# Editing a nanobody against a HicB family antitoxin

The target was a type II toxin-antitoxin system HicB family antitoxin from Eubacteriales.

Target sequence: MYKSTLQVAYPFIFHKEDNGGYFIESVDVQGAYTEIHENNISQGILLAEEVLGMTLADLIESGEDIPNPTPIENIKVENGFVNMITVDVEKYIRDMTLVKKTKS

Starting nanobody, numbered sequentially along the chain: QVQLVESGGGLVQAGGSLRLSCVVSGSNFNTSTFGWYRQAPGKQRELVAAINPFNITDYVDSVKGRFTISKDNAKKTVYLQMNSLKPEDTADYFCNLQNVLNKSEEVWGQGTQVTVSS

This is the structural model for those sequences.
């Protein structure tokens, strides 16, 4: 049986905010956003990974179209930066399976 | 009931091109990994190309640069574009579906014959 990887990468924009934090959103995946209220980029990356994984898994579960990642060179950022966020979507599919166990 | 129907096979001269199609019914197309496999007489079936829900592709080395797997979610169809065909590509070609949400769900088509003459 062939097993493909569900490790994927999507660009996120880290918009710098006046409070020293960031508003962090996916370019491609609607509803995939998060926020950090302090200049802690590593926390922002971890939160972005989580929201990306959960949102992509939800798209798979619902049977909706999965957007392709925008090439990083096509993304313009005025105040902040872009970072590629990687995620193992299989991890989040397994989590959704645990939730489904309560369905009867 | 998931069904896969292949088409587009035939007889072609070496160096020629064919495009295989696999029409899928009865499944959530978007949640599936698709593969094209081939089997020559007396040989084991081998993976040729695969594409997953994120459009991540994989190819056997012997077809890299010559074959392209793609899909059209709206038509629920998977394609294999085969260019620069060689006699060694002669085989029955089978479409395969594996559901990423239900890994026990694997479905095969009945195949389409590709014959490449020298």
């Amino acid at each position: 049986m062939y097993k493909s990887t569900l490790q994927v990468a999507y660009p996120f924009i880290f918009h710098k905010e006046d409070n020293g934090g960031y508003f962090i959103e996916s370019v491609d995946v609607q509803g995939a956003y998060t926020e950090i209220h302090e200049n802690n980029i590593s926390q922002g990356i971890l939160l972005a990974e989580e929201v990306l994984g959960m949102t992509l898994a939800d798209l798979i579960e619902s049977g909706e179209d999965i957007p392709n990642p925008t090439p990083i060179e096509n993304i313009k950022v005025e105040n902040g930066f872009v970072n590629m966020i990687t995620v193992d979507v299989e991890k989040y599919i397994r989590d959704m399976t645990l939730v489904k166990k309560t369905k009867s | 009931q998931v069904q896969l129907v292949e088409s587009g096979g035939g007889l072609v001269q070496a160096g020629g091109s064919l495009r295989l199609s696999c029409v899928v019914s009865g499944s959530n197309f978007n949640t599936s990994t698709f593969g094209w496999y081939r089997q020559a007489p007396g040989k084991q079936r081998e993976l040729v190309a695969a594409i997953n829900p994120f459009n991540i592709t994989d190819y056997v080395d012997s077809v890299k640069g010559r074959f392209t797997i793609s899909k059209d979610n709206a038509k629920k169809t998977v394609y294999l574009q085969m260019n620069s065909l060689k006699p060694e590509d002669t085989a029955d070609y089978f479409c395969n579906l594996q559901n990423v949400l239900n890994k026990s769900e694997e479905v095969w088509g009945q195949g389409t014959q590709v014959t490449v003459s020298s």

All structures and outcomes here were computed, so they are plausible predictions rather than measurements.

## Asn52Tyr, Asp58Met and Gln98Tyr

The binder's Asn52 hydrogen-bonded to target Ser4 and the Thr5 backbone, Asp58 bonded to target Tyr2, and Gln98 lay against target Met1. Replacing all three was predicted to reduce binding sharply. No reliable pose emerged, perhaps because those hydrogen bonds had helped anchor the target's N-terminal segment.

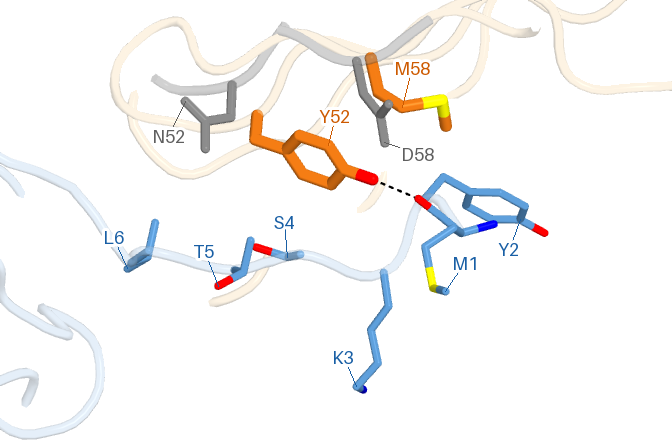
Asn52Tyr and Asp58Met near target Tyr2, Ser4 and Thr5, with old side chains gray, new ones orange and target residues blue. Here and below, any dashes link polar atoms that lie close in one sampled model; a bond that most other predictions lack is treated as absent in the text.

## Asn28Tyr and Phe54Trp

The binder's Asn28 had no lasting contact, while Phe54 sat in a hydrophobic pocket of target Leu6, Val8, Leu56, Ile60, Ile66 and Val89. The computed effect was strongly unfavorable. The candidate could not be placed confidently; tryptophan may have been too large for the pocket.

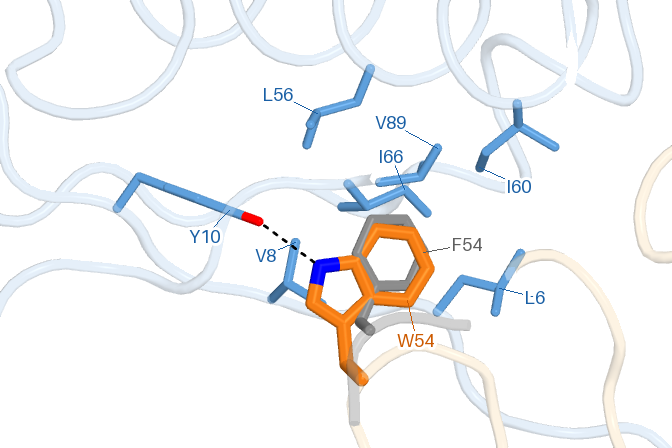
Phe54Trp among target Leu6, Val8, Ile60 and Val89.

## Thr33Val and Asn52Tyr

The binder's Thr33 rested on target Tyr2, and Asn52 held target Ser4 and Thr5. Predicted engagement faded badly, leaving the pose uncertain. Suspicion fell on Asn52Tyr, shared with the first candidate, though it was never tried alone.

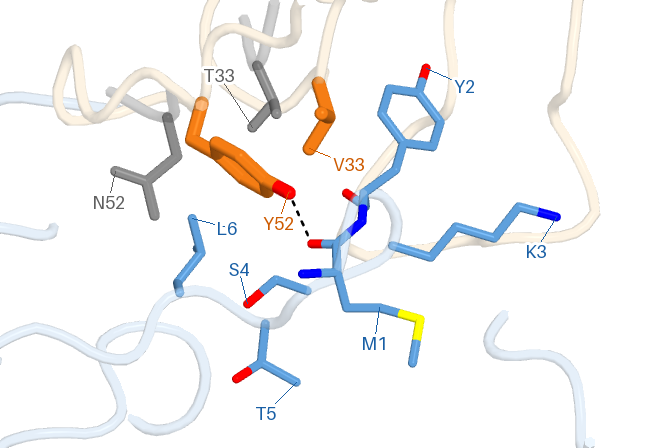
Asn52Tyr and Thr33Val beside target Tyr2, Ser4 and Thr5.

## Asn30Ala, Phe54Tyr and Ile56Tyr

The binder's Asn30 bonded to the backbone of target Gly63 and Glu64, Phe54 filled the pocket, and Ile56 touched target Thr5. The prediction was much weaker binding, with no dependable pose. Losing Asn30's amide or burying a tyrosine hydroxyl could each have been costly.

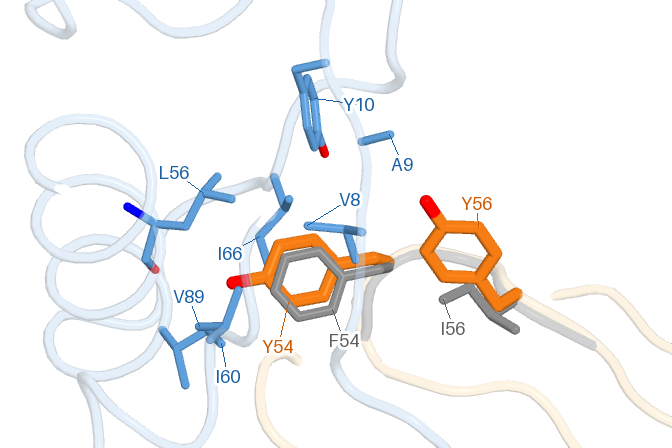
Phe54Tyr and Ile56Tyr laid onto the earlier pose, near target Val8, Ile60 and Ile66.

## Asn55Arg and Asp58Arg

The binder's Asn55 and Asp58 hydrogen-bonded to target Asn68 and Tyr2, respectively. The modelled effect of two arginines was very unfavorable. No convincing pose formed, possibly because long, positive side chains could not reproduce those close bonds.

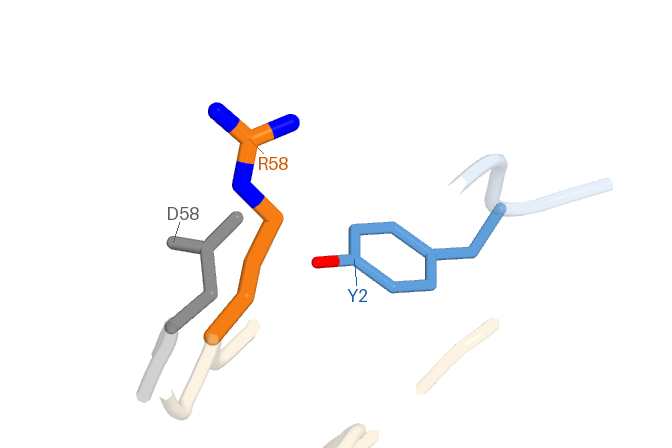
Asp58Arg beside target Tyr2.

## Asn52His and Ile56Gln

The binder's Asn52 and Ile56 both met target Thr5, with Asn52 also bonding to target Ser4. Modelled engagement fell steeply. The pose was unresolved, but histidine's ring may have fitted poorly where a small amide had served.

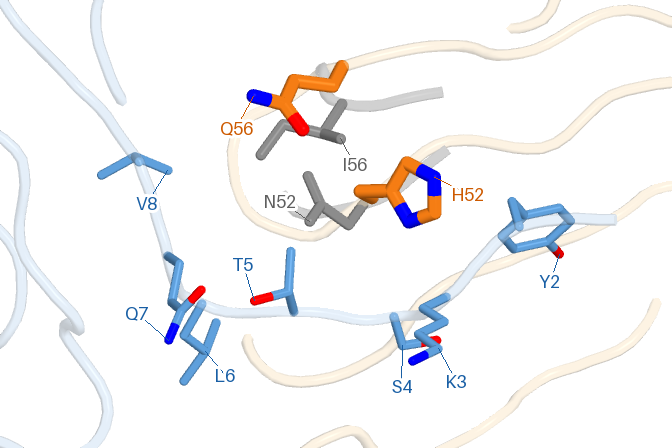
Asn52His and Ile56Gln along target Ser4, Thr5 and Leu6.

## Phe54Leu and Glu106Gln

The binder's Phe54 occupied the pocket, and Glu106 leaned on target Met1. These edits were predicted to enhance binding, and the candidate replaced the start as the best design so far.

Leu54 kept target Leu6, Val8, Ile60 and Val89, while Gln106 only grazed Met1. The binder shifted, bringing its Asn52 and Pro53 against target Leu6 and moving an Asn30 backbone bond from target Gly63 to Glu61, though its Thr31 and Ile56 lost packing. The smaller leucine may have allowed better seating, but neither edit was isolated.

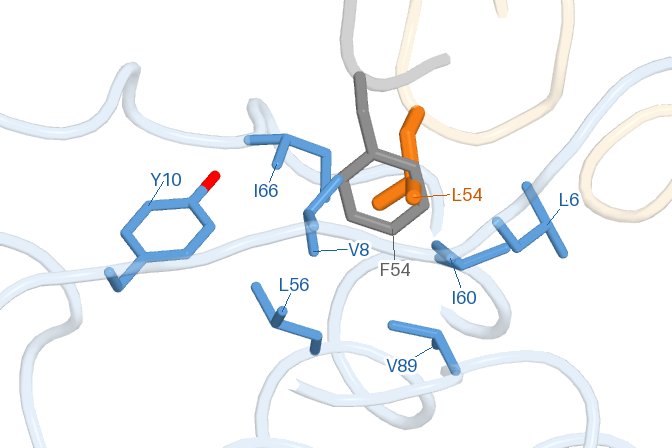
Phe54Leu among target Leu6, Val8, Ile60 and Val89.

## Ala50Leu and Leu54His

The binder's Ala50 lay against target Tyr2, and Leu54 sat in the pocket. The prediction was strongly unfavorable, without a trustworthy pose. Crowding at Tyr2 and a polar ring among hydrophobic side chains were both plausible causes.

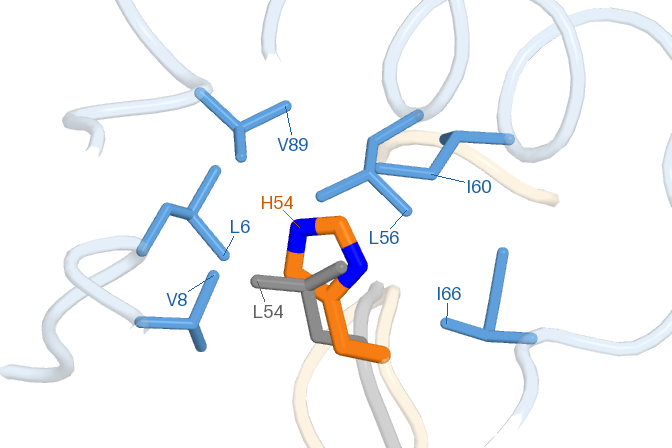
Leu54His laid onto the earlier pose, among target Leu6, Val8 and Ile60.

## Asn52Asp, Leu54Phe and Lys103Pro

The binder's Asn52 held target Ser4 through Leu6, Leu54 occupied the pocket, and Lys103 formed a salt bridge with target Glu90. Predicted engagement weakened. In a shifted pose, Phe54 regained its original contacts, but Asp52 only brushed Ser4 and Pro103 could form no salt bridge. Those polar losses probably contributed.

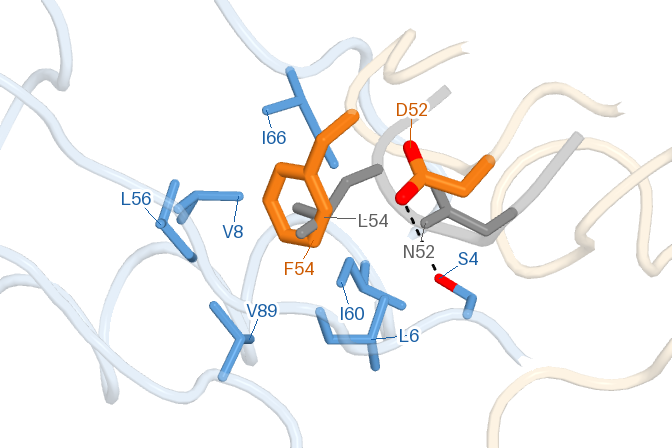
Leu54Phe and Asn52Asp near target Ser4, Leu6 and Ile60.

## Asn52Thr, Leu54His and Ile56His

The binder's Asn52 and Leu54 held the N-terminal segment and pocket, while Ile56 skimmed target Thr5 and Val8. Binding was predicted to drop greatly. The pose moved, His54 retained only target Leu6 and Val8, and Thr52 and His56 scarcely reached target Tyr2. A new bond from binder Thr33 to target Ser4 apparently could not compensate.

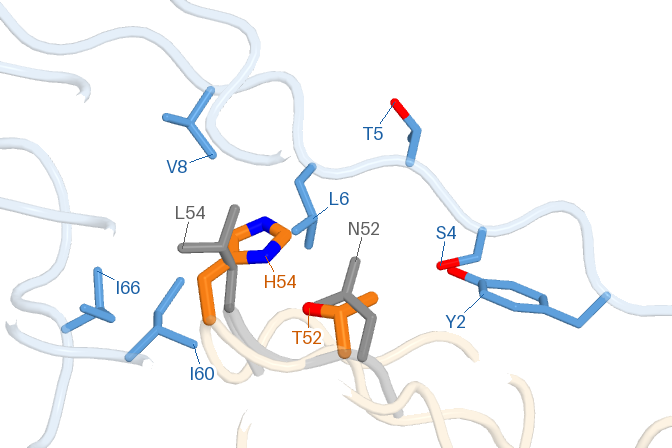
Leu54His and Asn52Thr near target Tyr2, Leu6 and Val8.

## Val100Asp, Leu101Pro and Ser104Pro

In the binder's CDR3, Val100 touched target Leu6 and Glu90, Leu101 met target Ile93, Arg94 and Thr97, and Ser104 had no steady partner. The computed effect was unfavorable. Asp100 and Pro104 hardly met the target, Pro101 lay against Glu90, and binder Lys103 lost its salt bridge. Placing an acid near Glu90 may have unsettled the loop.

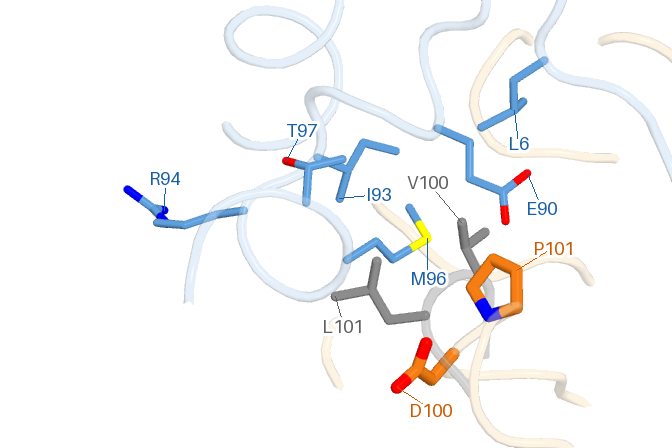
Leu101Pro and Val100Asp near target Glu90, Ile93 and Met96.

## Asn30His, Asn52Met and Leu101Ser

The binder's Asn30 bonded to the target's Glu61 backbone, Asn52 held the N-terminal segment, and Leu101 covered target Ile93, Arg94 and Thr97. Expected engagement faded sharply. No credible pose remained, perhaps because all three binding loops were disturbed together.

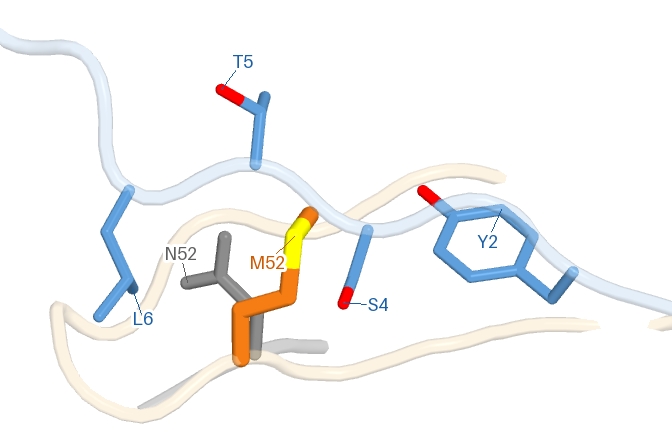
Asn52Met beside target Ser4, Thr5 and Leu6.

## Asn52Gly and Leu54Phe

The binder's Asn52 bonded to target Ser4 and Thr5, beside Leu54 in the pocket. The prediction was far weaker binding, with no settled pose. Since phenylalanine had been accommodated before, losing the asparagine side chain seemed the likelier cause.

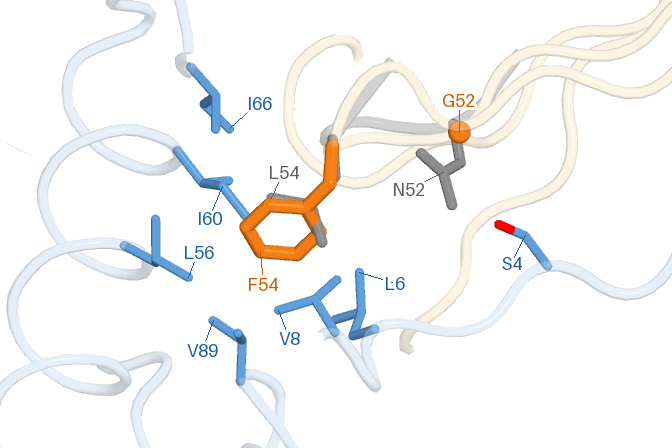
Leu54Phe and Asn52Gly near target Ser4, Leu6 and Val8.

## Leu54Ile, Leu101Trp and Gln106Met

The binder's Leu54 reached target Val89 in the pocket, Leu101 touched target Ile93, Arg94 and Thr97, and Gln106 grazed target Met1. The modelled effect was unfavorable. Ile54 traded Val89 for target Ile66, Trp101 met target Ile93, Asp95 and Met96, and Met106 settled against Met1. These exchanges did not clearly explain the decline.

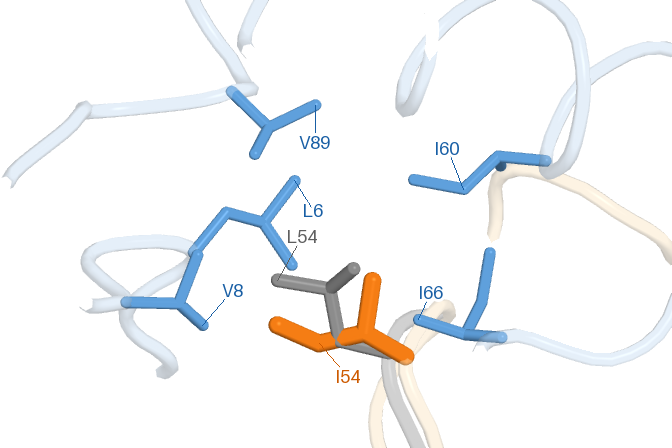
Leu54Ile among target Leu6, Ile66 and Val89.

## Thr31Gln, Asn102Met and Ser104Gly

The binder's Thr31 only brushed target Ile60, Glu61 and Ile93, while Asn102 and Ser104 lacked stable contacts. Predicted engagement strengthened, and all three edits were carried into the best design so far.

Gln31 lay against Ile60 and hydrogen-bonded to the Ile60 and Glu61 backbone. Met102 rested on target Met96, Thr97 and Lys100, while Gly104 skimmed target Met1. Binder Asn30 switched from target Glu61 to Gly63 and Asp65, although Thr33 left target Tyr2. The longer glutamine and methionine probably reached underused surface, but their separate contributions were unknown.

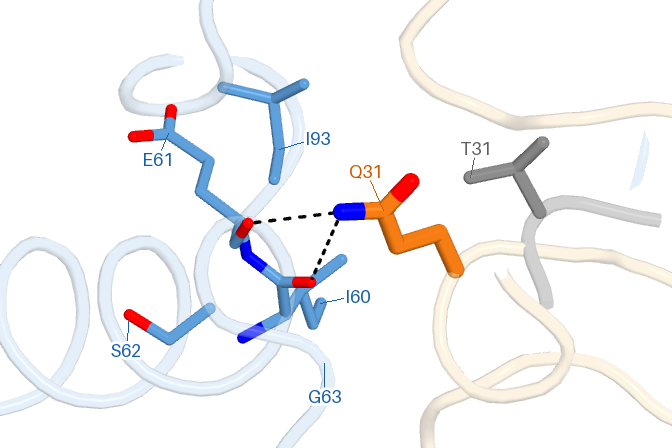
Thr31Gln beside target Ile60, Glu61 and Gly63.

## Leu54Phe and Gln98Phe

The binder's Leu54 now also touched target Ile66, and Gln98 met target Met1 and bonded to the Tyr2 backbone. These edits were predicted to reduce binding. Phe54 added target Leu56, but binder Asn52, Pro53 and Ile56 lost packing, suggesting that the ring displaced its neighbors. Phe98 kept Met1 but could not supply the hydrogen bond.

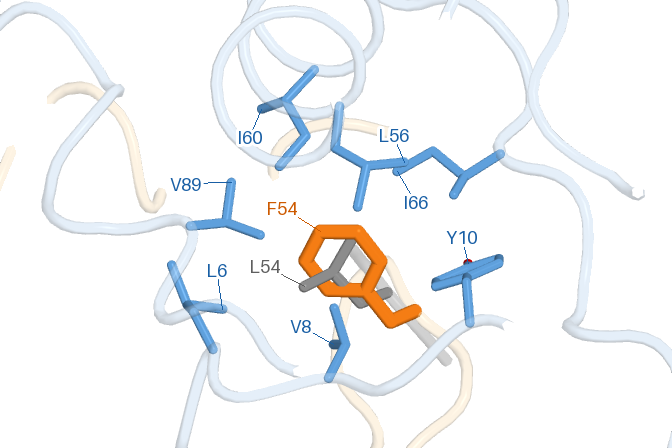
Leu54Phe among target Leu6, Leu56 and Ile60.

## Leu54Phe, Asn55Leu and Leu101Lys

The binder's Leu54 filled the pocket, Asn55 bonded to target Asn68, and Leu101 now lay against target Glu61 and Met96. The prediction was strongly unfavorable. Phe54 again reached target Leu56, and Lys101 gained a salt bridge to Glu61. However, Leu55 had no steady partner and binder Asn30 lost its bond to target Asp65, losses that may have outweighed the gains.

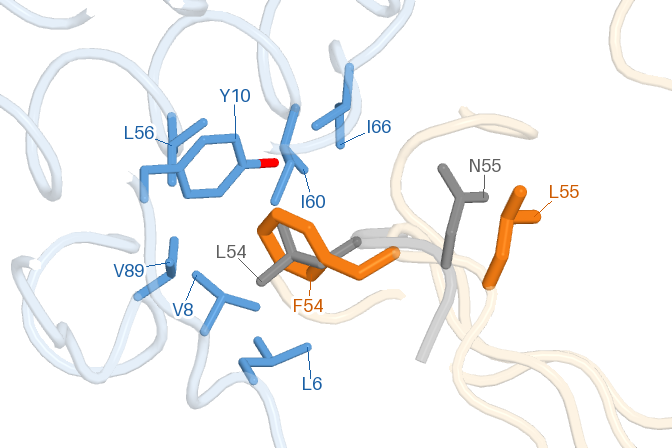
Leu54Phe and Asn55Leu with target Val8, Ile60 and Ile66.

## Gln31Leu and Gln98Phe

Both binder glutamines bonded to target backbone, Gln31 at Ile60 and Glu61, and Gln98 at Tyr2. Computed engagement fell steeply. The pose shifted, putting Leu31 against target Ile60 and Ile66 and Phe98 against target Ser4, while binder Asn30 lost target Gly63 and Asp65. Hydrophobic contact seemed a poor substitute for directional hydrogen bonds.

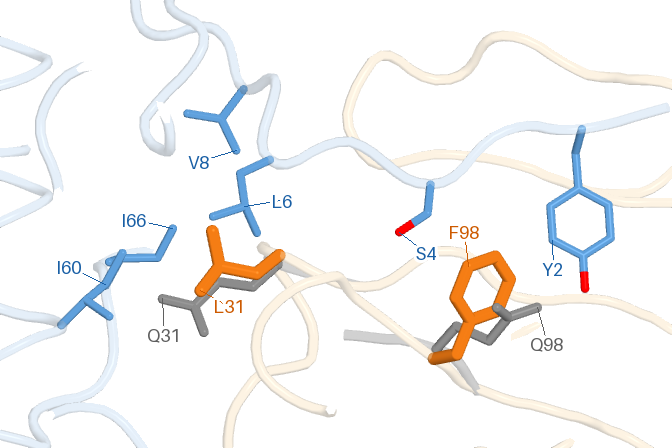
Gln31Leu and Gln98Phe near target Tyr2, Ser4 and Ile60, with the old binder laid onto the new pose.

## Pro53Leu, Gly104Asn and Glu105Pro

The binder's Pro53 rested on target Ile60, while Gly104 and Glu105 grazed target Met1 and Thr97, respectively. The prediction was much weaker binding. Leu53 kept Ile60 but binder Leu54 lost it, Asn104 and Pro105 made no lasting contact, and binder Leu101 lost its backbone bond to target Met96. Changing glycine and proline positions may have reshaped both loops.

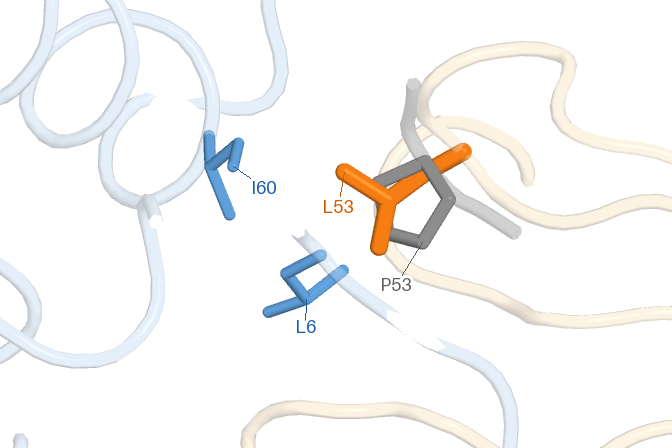
Pro53Leu beside target Leu6 and Ile60.

## The final design and what the target favored

The overall best design carried Thr31Gln, Phe54Leu, Asn102Met, Ser104Gly and Glu106Gln. It was predicted to bind far better than the start, with moderate confidence in its interface.

Final sequence: QVQLVESGGGLVQAGGSLRLSCVVSGSNFNQSTFGWYRQAPGKQRELVAAINPLNITDYVDSVKGRFTISKDNAKKTVYLQMNSLKPEDTADYFCNLQNVLMKGEQVWGQGTQVTVSS

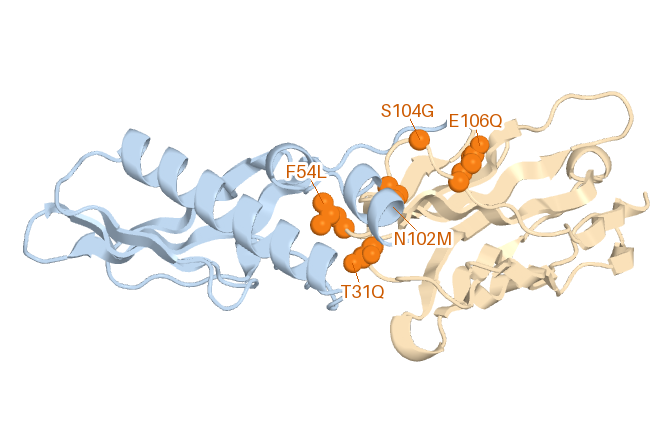
The final complex, with the target pale blue, the binder pale orange and side chains that differ from the start as orange spheres.

Because edits always came in groups, preferences at single positions remained inferences. The predictions favored leucine at binder position 54, in the pocket of target Leu6, Val8, Ile60, Ile66 and Val89, with Pro53 alongside. Around it they favored hydrogen-bonding binder residues: Asn52, Asp58 and Gln98 along the target's N-terminal segment, Asn55 at target Asn68, and Asn30 and Gln31 across target Ile60 to Asp65. In CDR3 they favored hydrophobic Leu101 and Met102 against target Met96, and positive Lys103 opposite target Glu90.

The predictions argued against replacing binder Asn52, putting aromatic or polar rings at position 54, adding prolines to CDR3, or trading hydrogen-bonding side chains for hydrophobic bulk.